Side-chain replacements in a minibinder for an AB hydrolase-1 domain-containing protein

The target is an AB hydrolase-1 domain-containing protein from leotiomyceta.

Target sequence: MALKTFPDVSKRIYVSDETSYAYVSIPPAYQGKPTVLLLHGFPSSSWDWRHIIVRLKKAGYGIIAPDLLGYGDSDKPVELEDYAMKRMCRHIVEILDEEGLDKCVGVAHDCNRRI

Starting binder: DFLFEPEVELYVPAVTRDSSGKWRGFPPDGFLVFEPLPPSPEEEARAEEVLEELARIVREEMERRVGDRGTVRVRRERVEEEGAVYYRLTVRVQ

All structures and binding changes here are computer predictions, not laboratory measurements.

1. Problem: What happens when binder Leu10 goes to Met, Ala47 to Phe and Ile57 to Val? Solution: Predicted binding is greatly reduced, and the starting design remains the running best. Met10 keeps leucine's contacts with target Trp49, Val107 and His109, and Phe47 rests more fully on target Val105. The shorter helix residue Val57 loses target Leu56, while binder Arg65 nears the like-charged target Arg50. No single replacement can be blamed.

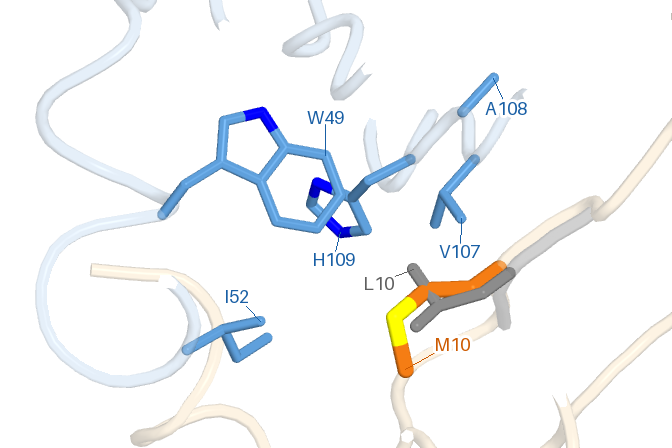
Leu10 to Met beside target Trp49, Val107 and His109, with the old side chain gray, the new one orange and target residues blue. Dashes in these pictures mark polar contacts in a single prediction; a bond that most other predictions lack is treated as absent in the text.

2. Problem: How does Val15 to Leu, in the binder's first strand, fare? Solution: It is expected to enhance affinity, and this mutant becomes the running best. Both residues touch target Cys104 and form a backbone hydrogen bond with it, but the longer leucine may fit more snugly. Binder Arg46 also gains contacts with target Pro34, Cys104 and Val105 and moves away from the like-charged Lys103.

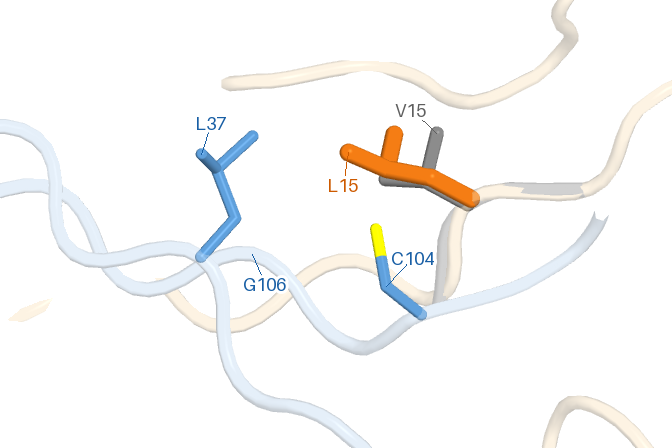
Val15 to Leu with target Leu37, Cys104 and Gly106.

3. Problem: What does Phe2 to His do in the binder's opening loop? Solution: Predicted binding is reduced. Phenylalanine nestles against target Asp48, Trp49, Ile52 and His109, whereas histidine only grazes Asp48 and His109. The smaller, more polar ring probably suits this partly hydrophobic patch less well.

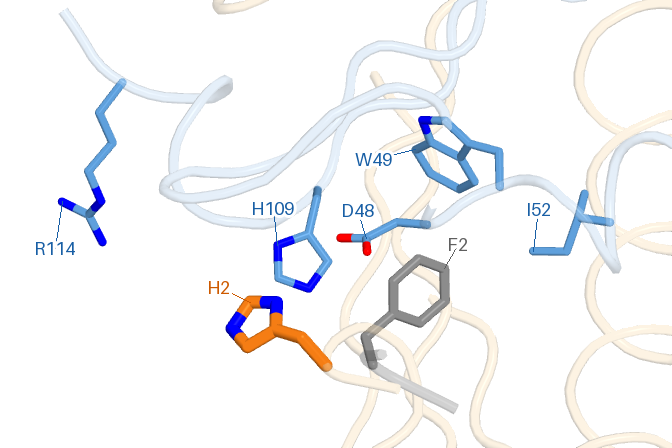
Phe2 to His with target Asp48, Trp49, Ile52 and His109.

4. Problem: What follows from Phe31 to Met in a binder loop? Solution: Predicted binding is essentially unchanged, so Phe31 stays. In the running best it has no lasting contact with the target. The flexible methionine reaches target Met85, apparently to little benefit.

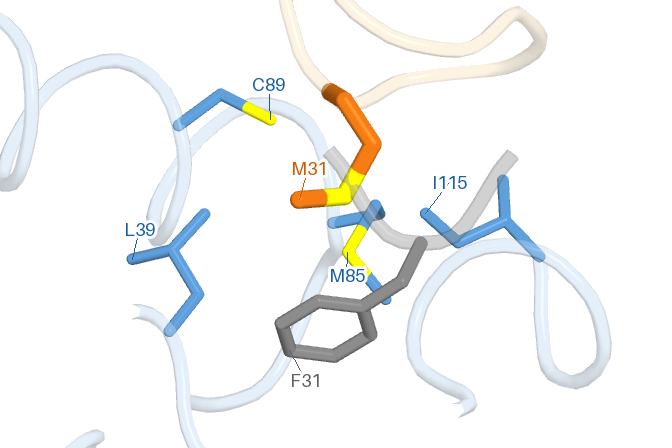
Phe31 to Met with target Leu39, Met85 and Cys89, the old binder overlaid on the new pose.

5. Problem: How does the binder respond to Glu5 to Gln? Solution: Expected affinity stays about level, and the mutant is set aside. The loop glutamate only brushes target His109, and glutamine makes no persistent contact, so the charge here seems to matter little.

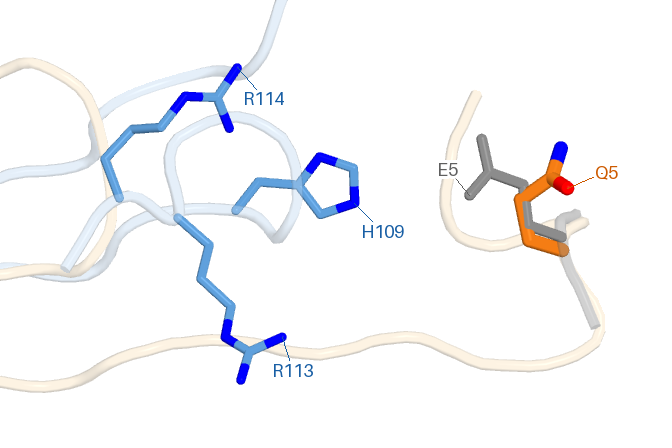
Glu5 to Gln near target His109, Arg113 and Arg114.

6. Problem: What comes of Ile57 to Trp on the binder's helix? Solution: This replacement is expected to reduce affinity. Isoleucine lies against target Ile52, Arg55 and Leu56, and tryptophan trades Leu56 for His51. Binder Phe2, Leu3 and Leu10 lose their respective contacts with target Ile52, His51 and Val107. Despite some new contacts along the helix, the bulky ring seems to crowd its neighbors.

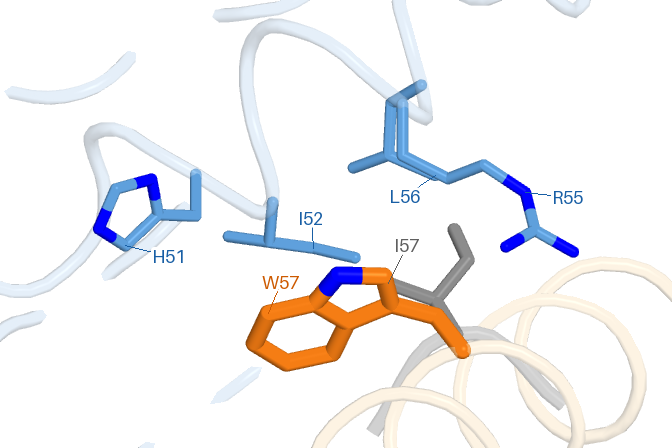
Ile57 to Trp with target His51, Ile52, Arg55 and Leu56.

7. Problem: How do binder Phe2 to Tyr, Phe31 to Met and Arg65 to Thr act together? Solution: Predicted binding is reduced. Tyr2 gains a hydrogen bond to the target's Gly41 backbone but loses Ile52, and Thr65 gives up arginine's hydrogen bond to target His51. Met31 meets target Phe42, Met85 and Met88. Since Met31 was neutral alone, the other two replacements are the likelier causes.

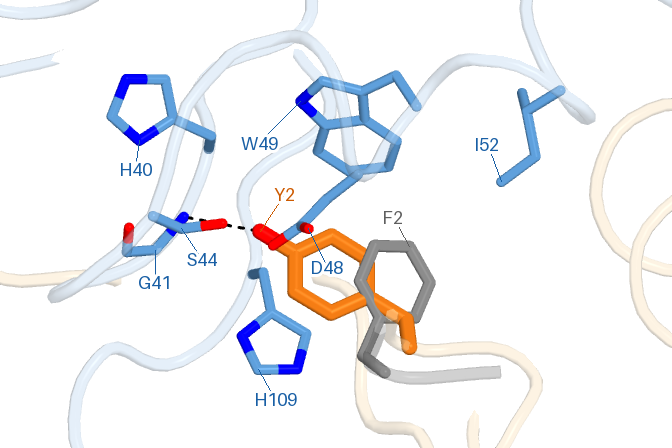
Phe2 to Tyr with target Gly41, Asp48, Trp49, Ile52 and His109.

8. Problem: What about binder Leu10 to Val, Glu53 to Gln and Glu61 to Asp? Solution: Expected affinity drops sharply. Val10 loses leucine's packing against target Trp49 and His109 and hardly reaches Val107, while Asp61 lacks glutamate's salt bridge to target Arg55. Gln53 still touches target Tyr61. Binder Asp1 and Phe2 also lose contacts, suggesting that the shortened side chains loosen this whole region.

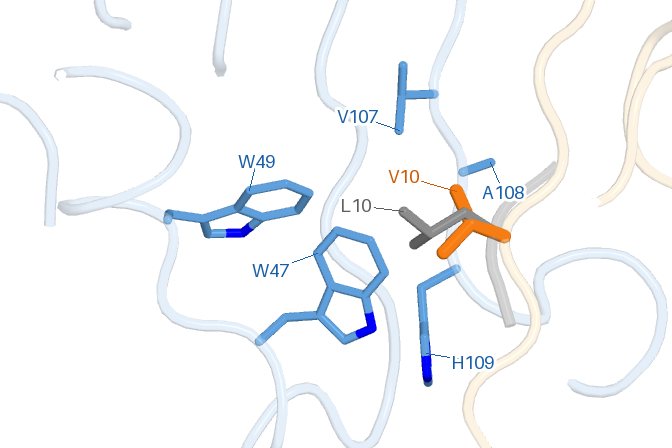
Leu10 to Val with target Trp49, Val107 and His109.

9. Problem: What results from binder Pro13 to Phe, Val33 to Ser and Ala47 to Gln? Solution: Predicted binding is improved, and all three pass into the new running best. Phe13 keeps the backbone hydrogen bond to target Gly106 and adds packing against Val107; phenylalanine also generally suits a strand better than proline. Loop residue 33 swaps a glancing contact with target Cys89 for a closer one with Met85. Gln47, like alanine, only skims target Val105. The credit belongs to the set.

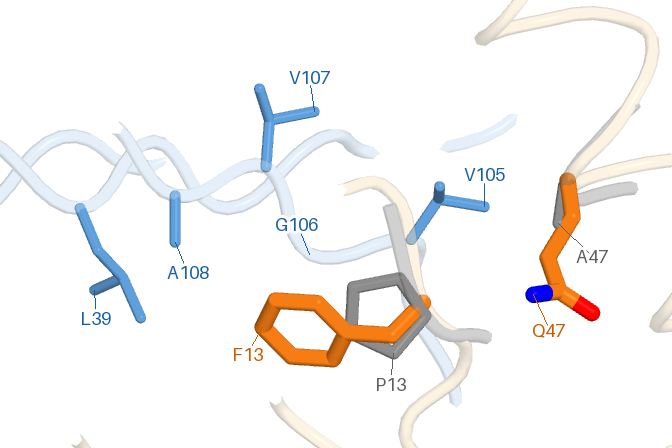
Pro13 to Phe and Ala47 to Gln with target Val105, Gly106 and Val107.

10. Problem: How do binder Glu9 to Met, Ser33 to Gln and Arg64 to Thr compare with the running best? Solution: Predicted binding is much the same, and none is kept. Met9 turns a faint contact with target Asp110 into packing and a backbone hydrogen bond, Gln33 still meets target Met85, and Thr64 removes a positive charge near target Arg55. These changes look favorable, so the contacts do not explain the flat result.

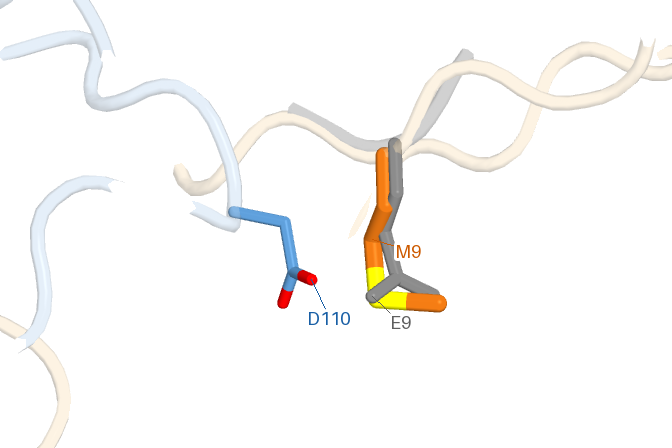
Glu9 to Met with target Asp110.

11. Problem: What happens with binder Glu9 to Gln, Phe31 to Tyr and Glu53 to Lys? Solution: No real change in affinity is expected, so the running best stands. Gln9 gains a backbone hydrogen bond to target Asp110. Tyr31 leaves the fringe of target Met85 for Ala108 and His109, hydrogen bonding to the latter's backbone. Lys53 still leans on target Tyr61, a contact that apparently accepts either charge.

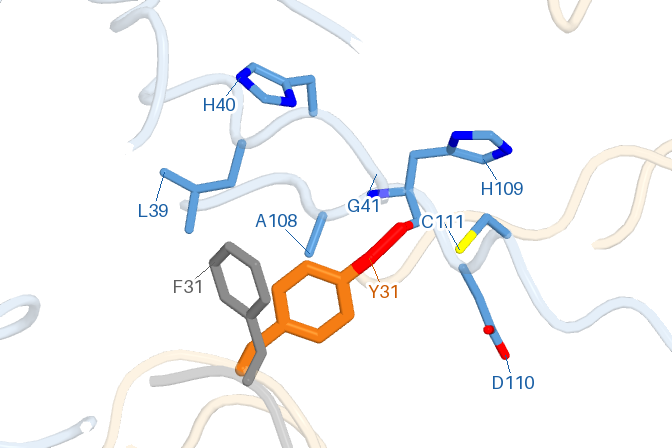
Phe31 to Tyr with target Leu39, Ala108 and His109.

12. Problem: How does binder Phe31 to Ile fare alone? Solution: Predicted binding holds steady, and Phe31 is retained. Isoleucine settles against target Ala108, where phenylalanine only brushed Met85. This loop position seems to accept varied side chains while contributing little.

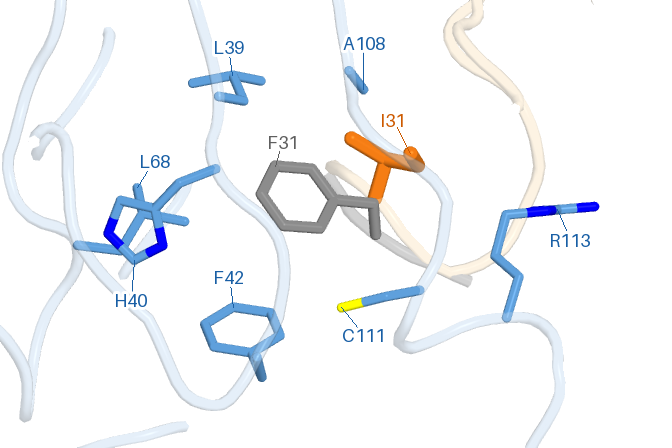
Phe31 to Ile with target Leu39, Phe42 and Ala108.

13. Problem: What do binder Leu15 to Tyr, Glu53 to Pro and Arg65 to Tyr bring? Solution: Together they are expected to reduce affinity. Tyr15 keeps target Cys104 and adds Leu37 and Gly106, but Tyr65 loses the hydrogen bond to target His51. Pro53 still touches target Tyr61, yet proline can distort a helix. That may be why nearby binder Glu49 loses its salt bridge to target Lys33 and its hydrogen bond to Tyr61.

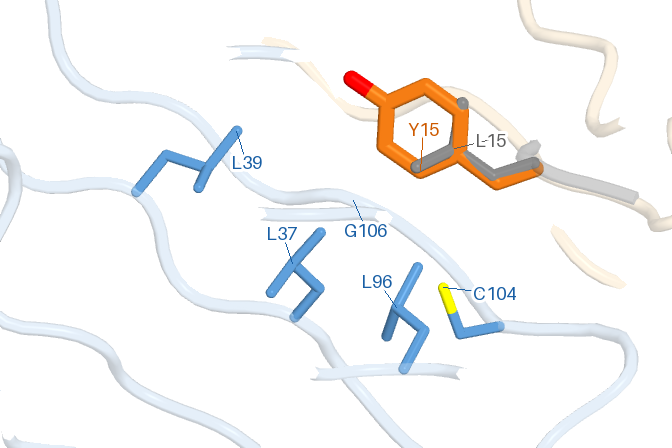
Leu15 to Tyr with target Leu37, Cys104 and Gly106.

14. Problem: What is the effect of Arg17 to Tyr in the binder's first strand? Solution: Predicted binding is about unchanged, and Arg17 stays. The salt bridge to target Asp97 disappears, while packing and backbone hydrogen bonding with target Asp102 persist. The salt bridge therefore appears dispensable.

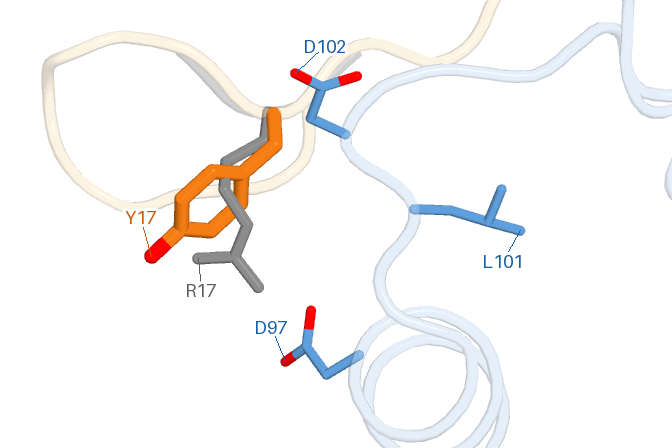
Arg17 to Tyr with target Asp97, Leu101 and Asp102.

15. Problem: How do binder Phe2 to Pro, Phe13 to Glu and Leu54 to Trp combine? Solution: Predicted binding is greatly reduced, and the binder shifts on the target. Pro2 keeps only target Asp48 of phenylalanine's partners. Glu13 retains its backbone bond but stops packing on target Gly106 and Val107. In the helix, Trp54 spreads beyond target Val107 to Leu38, Trp49, Ile52 and Leu56. Its bulk, along with the loss of both phenylalanines, may unseat the binder.

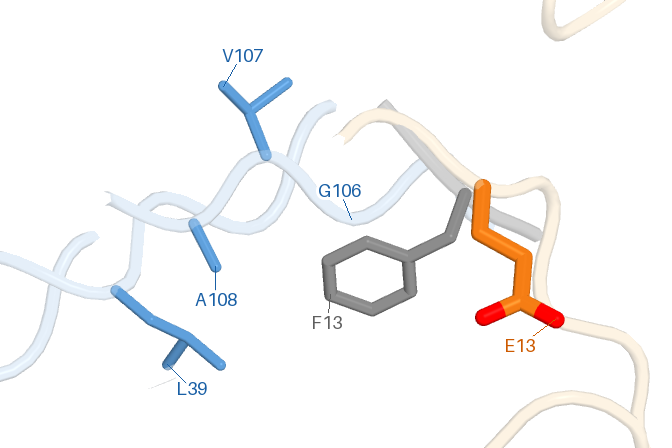
Phe13 to Glu with target Leu39, Gly106 and Val107.

16. Problem: What follows from binder Tyr11 to Phe, Phe13 to Leu and Phe34 to Trp? Solution: Expected affinity is lower. Phe11 keeps its backbone bond to target Ala108 and adds contact with Asp110, but Leu13 lacks phenylalanine's packing on target Gly106 and Val107. In the loop, Trp34 loses target Cys89 and Val93, and binder Leu32 slips off target Leu39 and Cys89. Lost hydrophobic packing at either site could account for the decline.

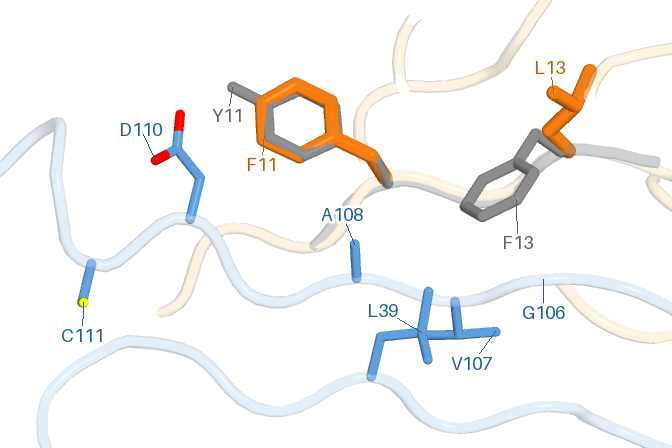
Tyr11 to Phe and Phe13 to Leu with target Gly106, Val107, Ala108 and Asp110.

The best design overall is mutant 9, carrying Pro13 to Phe, Val15 to Leu, Val33 to Ser and Ala47 to Gln. Its interface is modelled with confidence, and its predicted binding is improved over the start.

Final binder: DFLFEPEVELYVFALTRDSSGKWRGFPPDGFLSFEPLPPSPEEEARQEEVLEELARIVREEMERRVGDRGTVRVRRERVEEEGAVYYRLTVRVQ

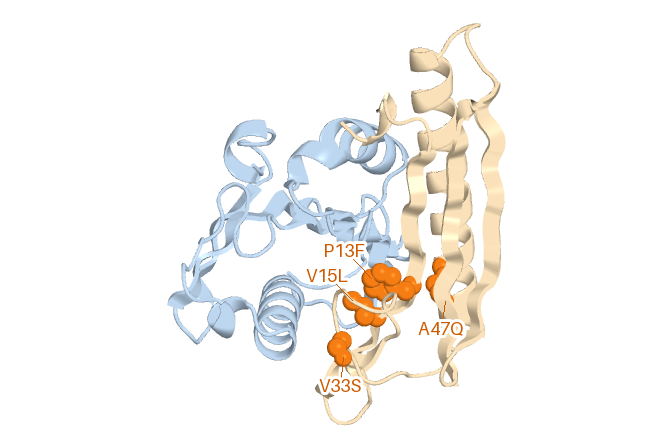
The final complex, with the target pale blue, the binder pale orange and side chains that differ from the start as orange spheres.

The predictions favor a binder strand whose residues 11, 13, 15 and 17 pair through the backbone with target Ala108, Gly106, Cys104 and Asp102. Hydrophobic side chains suit this strand: Leu15 is supported by a single replacement, Leu10 and Phe13 only by combined ones. Binder Trp23, Leu32 and Phe34 cover the hydrophobic face of the target helix spanning Cys89 to Leu96.

Around target Trp49 and Ile52, the predictions favor a nonpolar aromatic ring at binder position 2 and a medium-sized aliphatic side chain at 57. They also lean toward keeping binder Glu49, Glu61 and Arg65 for polar bonds with target Lys33, Arg55 and His51, although none was varied alone. Binder positions 5 and 31 and the side chain at 17 appear tolerant. The clearest things to avoid are histidine at 2 and tryptophan at 57; shortened side chains at 10 or 61, proline in the helix and tryptophan at 34 or 54 are also suspect.